A protein surface that mixes charged groups with nonpolar side chains poses a double problem: a binder must shield the oily parts from water without stranding the polar ones. Here the surface belonged to a 4'-phosphopantetheinyl transferase family protein from Bacillaceae, and the binder was a nanobody. All structures and changes in binding were computed, not measured.

Target sequence: MIYGTGIDIVQHSSVEKMLKKGTFQPFIRKWFSEYELHLIKMASSQIKQFSVLFSIKEAFIKASNGIAKLKDTRKITILKYHDSYEIVGFYKEFLNDKTYSIDISQNDLYTISSICIFYREGSSYD

Starting nanobody: QVQLQESGGGSVQAGGSLTLSCAASGYIIKNAVIGWFRQAPGKENEGVAAILLSYGATTYADSVKGRFTISRDNAKDTVYLRMNSLKPEDTAIYYCASTQYDEEEDEILDYWGQGTQVTVSS

Predicted starting complex, target first:
Amino acid sequence: MIYGTGIDIVQHSSVEKMLKKGTFQPFIRKWFSEYELHLIKMASSQIKQFSVLFSIKEAFIKASNGIAKLKDTRKITILKYHDSYEIVGFYKEFLNDKTYSIDISQNDLYTISSICIFYREGSSYD
Amino acid sequence: QVQLQESGGGSVQAGGSLTLSCAASGYIIKNAVIGWFRQAPGKENEGVAAILLSYGATTYADSVKGRFTISRDNAKDTVYLRMNSLKPEDTAIYYCASTQYDEEEDEILDYWGQGTQVTVSS
Repeated sequence: MIYGTGIDIVQHSSVEKMLKKGTFQPFIRKWFSEYELHLIKMASSQIKQFSVLFSIKEAFIKASNGIAKLKDTRKITILKYHDSYEIVGFYKEFLNDKTYSIDISQNDLYTISSICIFYREGSSYD
Repeated sequence: QVQLQESGGGSVQAGGSLTLSCAASGYIIKNAVIGWFRQAPGKENEGVAAILLSYGATTYADSVKGRFTISRDNAKDTVYLRMNSLKPEDTAIYYCASTQYDEEEDEILDYWGQGTQVTVSS
């Protein structure tokens, strides 16, 4: 039934500090796809949008049971819809026989994302 | 090597509409992002809208949500920005840009068009 779970919390002040560093730009390109970089740049709060995307990626890595690695964070592409997010890109085949939920909680200080990954109903093997 | 050419700029009265086109030539990676940016006189460059070509996912700046629509022609390497309910503060040079990730070279490539002027009079 459950394949894996993950949770991650991001403190907004830590993100603010990273965004102010002069060498930050090359490093954030290693974490985010180009679409995600545009999402962050265009957001009304870059800190909050960064925190959402980053915490989703970290939660996914934890929920993936070793399939996704920290070095591959950029390959975890998060699409934003009106009020939800979807994981696409490199890990689409891993998710093809699964379902998942993403839950996000956010205030002015923190963003928390949790992911639960399930075997798709009707999947015959474990 | 990618070349981007904007067209469709011009002058319009407030409340009017314009559609900008960005024609891309050269090699475009299927997972590329094409976006529109603008720069008004004396102001910083700001993002307006972007589209992820592989999935059609879009994003917009808050200042243009509900008024502007970015889309692509599935048969052509052309991206459009439909601008409705134009305001004088939308007056700017509009740039089309493509940001692509080359997985083989592990390199991020940025390409920019030359810009097209949009002027909105009150």

Residues are numbered sequentially along each chain, without an antibody numbering scheme. Each design was made from, and compared with, the incumbent, the best design up to that point. The starting nanobody had no reliably modelled pose.

## Design 1: position 50

With the CDR2 mutation A50->I, predicted affinity rose sharply. A defined complex emerged, with I50 against the target's helical residues Y35, H38 and M42. Isoleucine probably covered a patch of rings and thioether that alanine's methyl group could not span. This design became the incumbent.

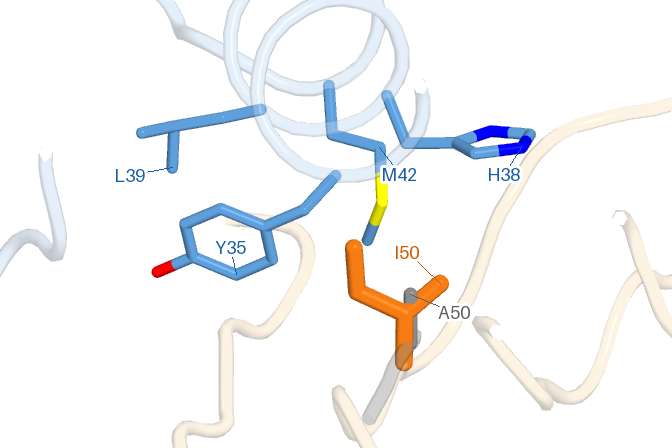
A50->I beside target Y35, H38, L39 and M42, with the old side chain gray, the new one orange and target residues blue. Each close-up shows one of several predicted models, with close polar atoms joined by dashes; the description keeps to bonds found in a majority of the models.

## Design 2: position 57

A57->V, also in CDR2, increased predicted affinity. Alanine had touched target Y35 and L79, whereas valine touched L79 and Y81. The larger nonpolar group apparently suited this strand and loop, although contacts lapsed elsewhere, including a hydrogen bond from binder Y55 to the backbone of target G89. V57 was carried forward.

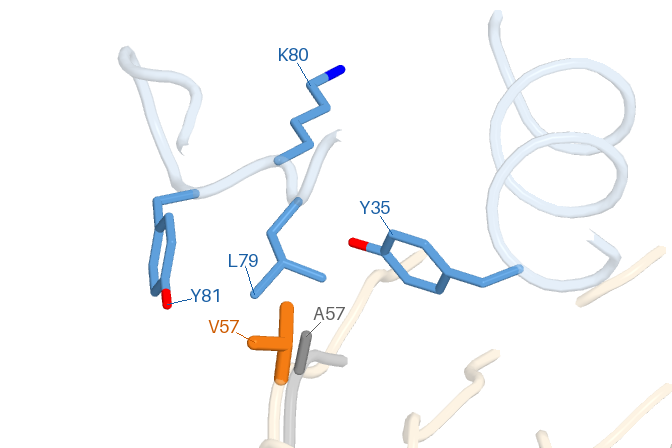
A57->V with target Y35, L79, K80 and Y81.

## Design 3: position 29

The CDR1 mutation I29->S left predicted binding essentially unchanged. Neither side chain made lasting contact with the target, which may explain why so large a chemical change mattered so little. I29 stayed.

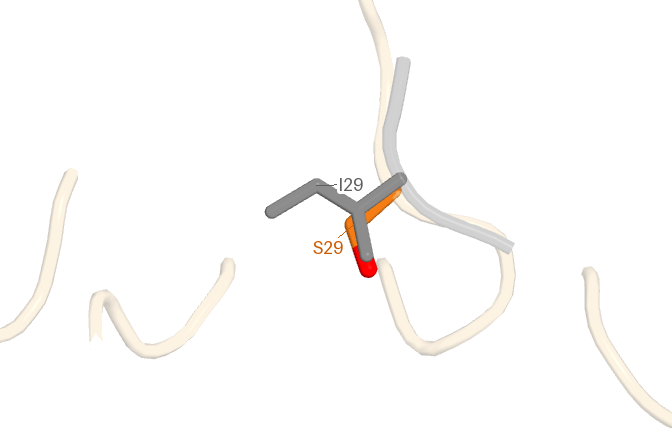
I29->S, with no target residue near enough to draw.

## Design 4: position 103

After E103->D in CDR3, predicted affinity was about the same. The mutation shortened the side chain while preserving its charge, and neither acid steadily engaged the target. Binder Y55 regained its bond to target G89 without evident benefit, and the incumbent stood.

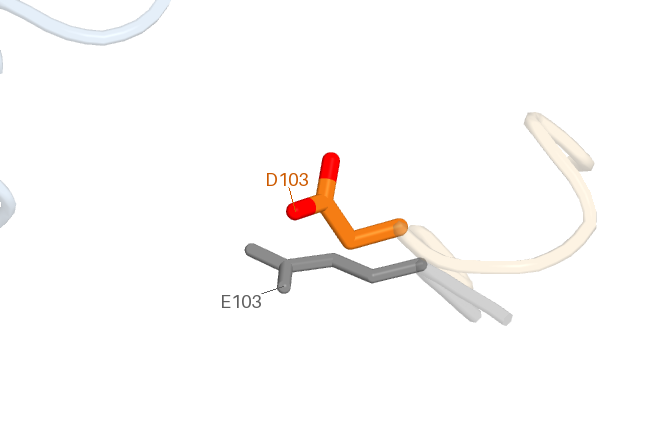
E103->D, with no target residue close enough to show.

## Design 5: positions 33, 55 and 57

Together, V33->T, Y55->L and V57->I greatly reduced predicted binding. No dependable pose remained. In the incumbent, V33 had rested on target Y35 and H38, Y55 on L79 and V88, and V57 on L79 and Y81. A new hydroxyl at 33 or the missing ring at 55 could have been costly, but no single mutation could be blamed. None was kept.

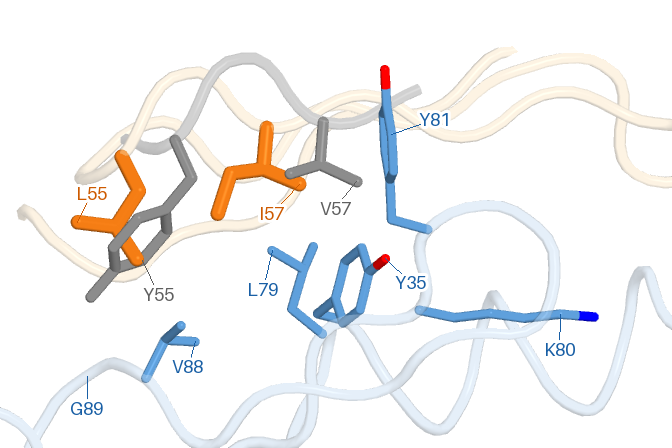
V57->I and Y55->L near target Y35, L79, Y81 and V88.

## Design 6: position 99

T99->S in CDR3 made little difference to predicted affinity. Threonine had leaned on target E34 and hydrogen-bonded to H38, while serine bonded to E34 instead. Elsewhere, binder V33 and Y55 gained contacts, and binder D62 lost its bond to target S44. These exchanges may have cancelled out, and T99 remained.

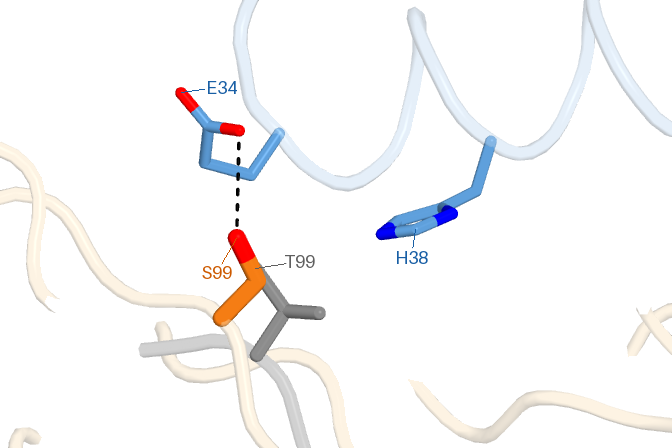
T99->S beside target E34 and H38.

## Design 7: positions 58 and 100

Combining T58->A in CDR2 with Q100->Y in CDR3 gave a design predicted to bind far more weakly. Neither position held a steady target contact before or after, and binder Y55 and T59 even gained hydrogen bonds. The contacts did not explain the loss, and both mutations were dropped.

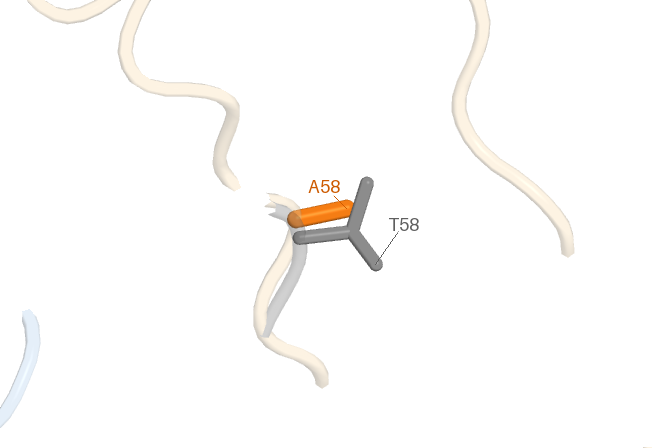
T58->A, with no target residue within drawing range.

## Design 8: positions 52, 101 and 108

Predicted affinity fell steeply with L52->I, Y101->W and I108->L. The complex could no longer be modelled with confidence. Previously, L52 had lain against target Y35, Y101 against R74, and I108 against R29 and E34. Altered branching or a larger ring may have disturbed that fit, but the effects were inseparable. The incumbent was retained.

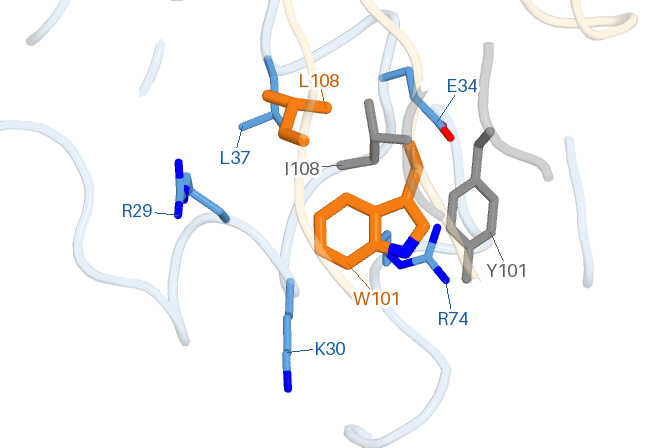
Y101->W and I108->L near target R29, E34 and R74.

## Design 9: positions 52 and 55

The CDR2 pair L52->F and Y55->F caused a large decrease in predicted affinity. The pose became uncertain. Phenylalanine added bulk where L52 had met target Y35. At 55, beside target L79 and V88, it preserved the ring but removed a hydroxyl capable of hydrogen bonding. Either could have mattered, and neither was adopted.

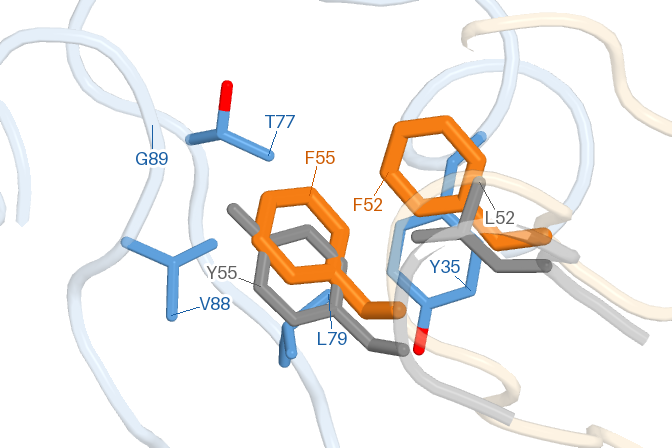
Y55->F and L52->F near target Y35, L79, V88 and G89.

## Design 10: position 108

On its own, I108->L in CDR3 strongly reduced predicted binding. Isoleucine had packed against target R29 and E34, charged residues whose stems offer nonpolar surface. Leucine reached only R29, suggesting that moving the branch point cost a useful contact in this setting. The incumbent kept I108.

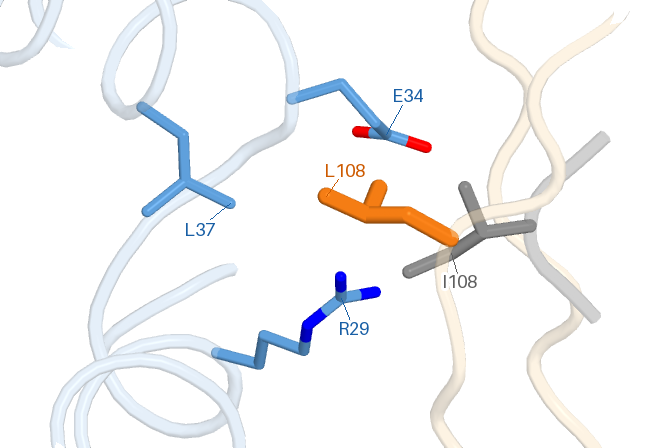
I108->L with target R29, E34 and L37.

## Design 11: positions 57, 59 and 108

The design carrying V57->I, T59->N and I108->L was predicted to bind more tightly. I57 added target Y35 to valine's contacts with L79 and Y81. Where T59 had only touched target L39, N59 packed against Y35 and L39 and hydrogen-bonded to Y35 and the K80 backbone. An amide can both donate and accept hydrogen bonds, which plausibly let it bridge helix and strand.

L108 now reached both target R29 and E34, so its earlier penalty seemed to depend on context. Binder Y55 also bonded to target G89 again. No single mutation could claim the gain, and all three entered the new incumbent.

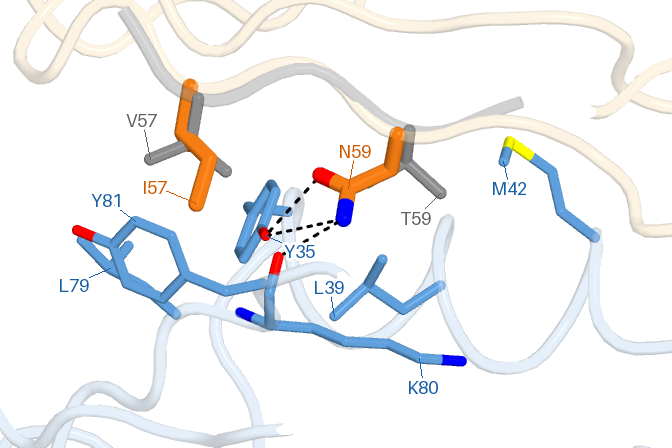
V57->I and T59->N among target Y35, L39, L79, K80 and Y81.

## Design 12: positions 59 and 108

With N59->L and L108->M, predicted affinity dropped markedly. No credible pose was found. Leucine could not reproduce the amide's bonds to target Y35 and K80, and methionine placed a more flexible chain where L108 had met R29 and E34. Their separate costs were unresolved, and both were discarded.

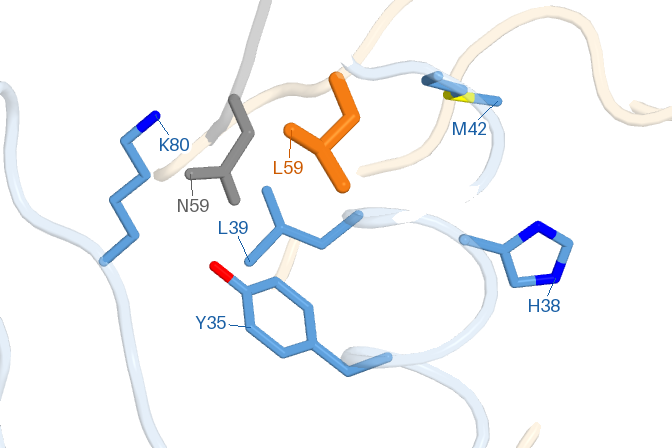
N59->L near target Y35, L39 and K80.

## Design 13: positions 99 and 103

Pairing T99->S with E103->D improved predicted binding. Serine preserved the packing on target E34 and the hydrogen bond to H38, giving up only threonine's packing on H38. E103 had grazed target R74, whereas D103 had no persistent partner. Each mutation had been neutral alone in an earlier incumbent, and the contacts offered no clear reason for the gain. Both were carried forward.

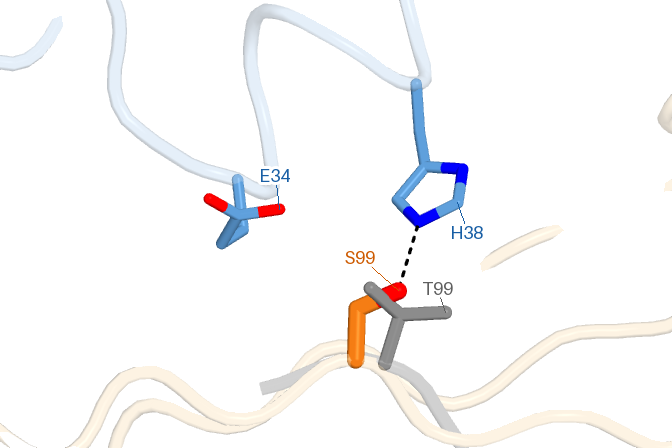
T99->S next to target E34 and H38.

## Design 14: positions 52 and 99

L52->I with S99->A led to much weaker predicted binding. The model no longer settled on a pose. Alanine lacked the hydroxyl that had bonded to target H38, while isoleucine changed the shape presented to Y35. Either change might have been responsible, and the incumbent stood.

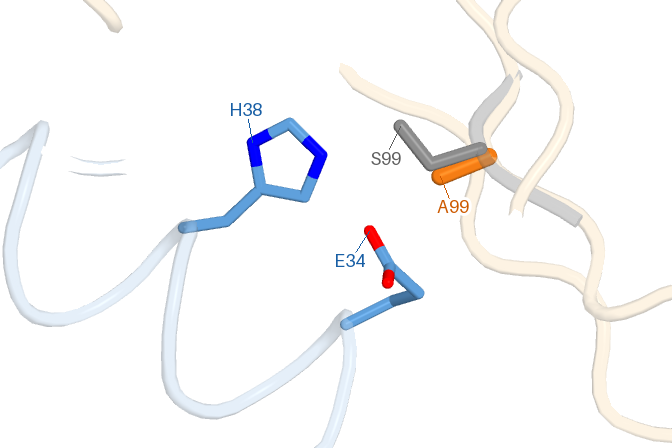
S99->A near target E34 and H38, with the variant laid onto the earlier design's pose.

## Design 15: position 52

The single mutation L52->R sharply lowered predicted affinity. Leucine had packed on target Y35, but with arginine no trustworthy complex emerged. A long, charged side chain probably fitted poorly there. The isoleucine and phenylalanine variants, though confounded by other mutations, were also consistent with a need for leucine's shape. L52 stayed.

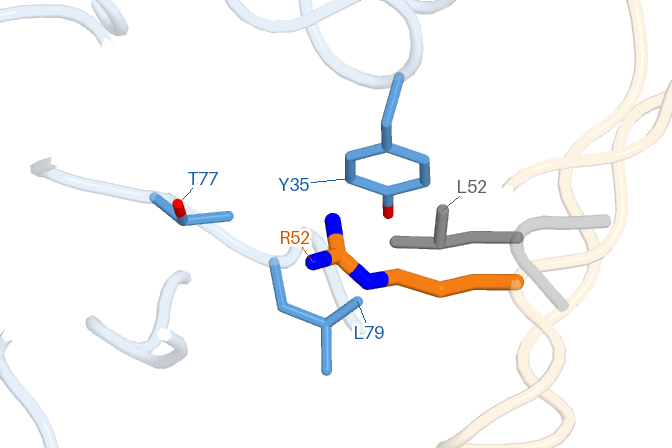
L52->R near target Y35, T77 and L79.

## Design 16: positions 59 and 99

Restoring two threonines through N59->T and S99->T greatly decreased predicted affinity. The binder's placement became unreliable. Threonine at 59 was presumably too short to bond to both target Y35 and K80, and at 99 it returned a methyl group beside E34 and H38. Both threonines had been tolerated earlier, which again suggested dependence on context. Neither was kept.

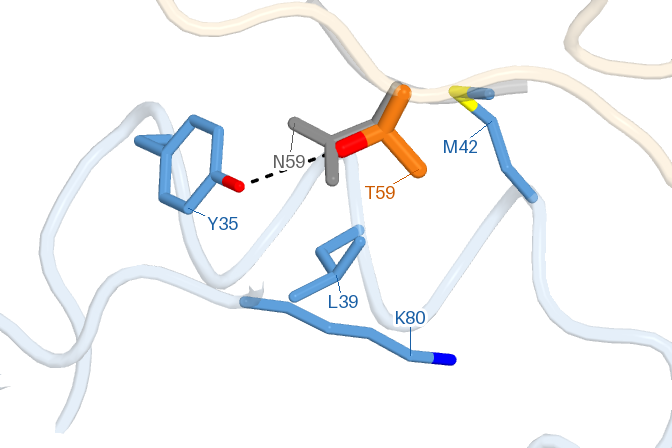
N59->T with target Y35, L39, M42 and K80.

## Design 17: position 59

When N59->L was tested alone, predicted binding was severely reduced. Again there was no convincing pose. Leucine resembles asparagine in size and branching, so the likeliest cause was the loss of hydrogen bonds to target Y35 and the K80 backbone. N59 was retained.

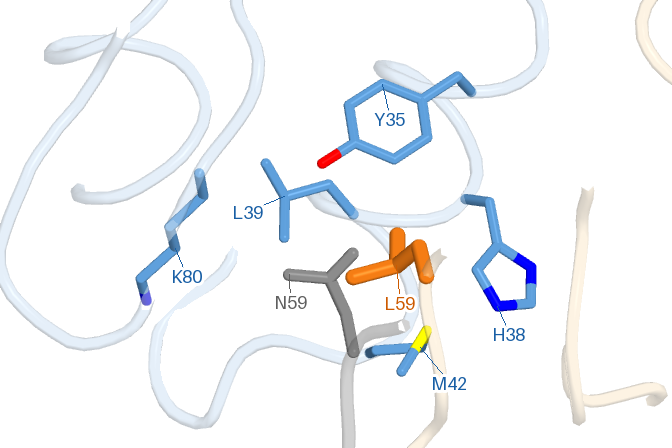
N59->L among target Y35, H38, L39, M42 and K80.

## Design 18: position 101

Y101->F in CDR3 left predicted affinity much as it was. Both rings packed against target R74, as aromatic faces often do with arginine, so the hydroxyl appeared dispensable. The incumbent kept Y101.

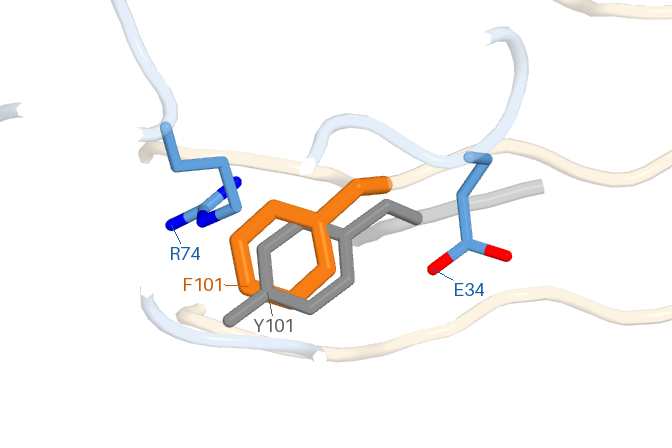
Y101->F with target E34 and R74.

## The final complex and its site

Design 13 was the best overall, with a confidently modelled interface and far higher predicted affinity than the start. It carried A50->I, A57->I, T59->N, T99->S, E103->D and I108->L.

Final nanobody: QVQLQESGGGSVQAGGSLTLSCAASGYIIKNAVIGWFRQAPGKENEGVAIILLSYGITNYADSVKGRFTISRDNAKDTVYLRMNSLKPEDTAIYYCASSQYDDEEDELLDYWGQGTQVTVSS

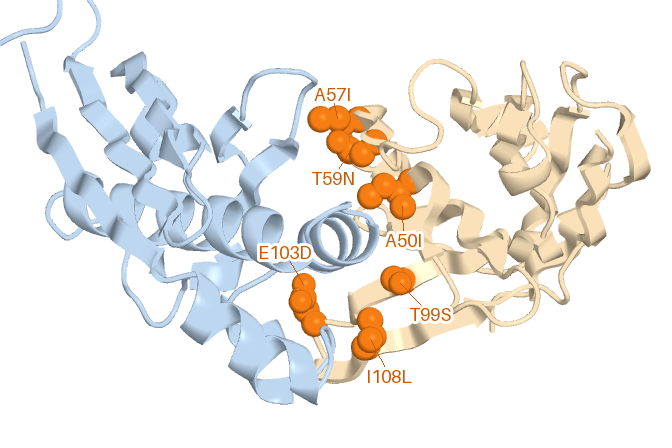
The final complex, with the target pale blue, the binder pale orange and side chains that differ from the start as orange spheres.

The predictions favored nonpolar cover for the target helix bearing Y35, H38 and M42, supplied by binder I50, L52 and V33, with framework F37 against H38. They also favored a branched aliphatic residue at binder position 57 to meet target L79 and Y81. Binder Y55 lay against target L79 and V88, although its bond to G89 came and went without tracking predicted affinity.

Among polar contacts, the strongest case was for an amide at binder position 59, linking target Y35 to the K80 backbone. The favored design also had a small hydroxyl residue at 99 bonding to target H38, and framework D62 bonding to target S44. Either tyrosine or phenylalanine at 101 suited target R74, while the preferred aliphatic residue at 108, beside target E34, depended on the other mutations present.

The predictions argued most clearly against arginine at 52 and leucine at 59, and more tentatively against other replacements for L52, changes to Y55 and loss of the hydroxyl at 99. They also cautioned against judging a mutation in only one setting, or assuming that residues without target contacts can be changed freely.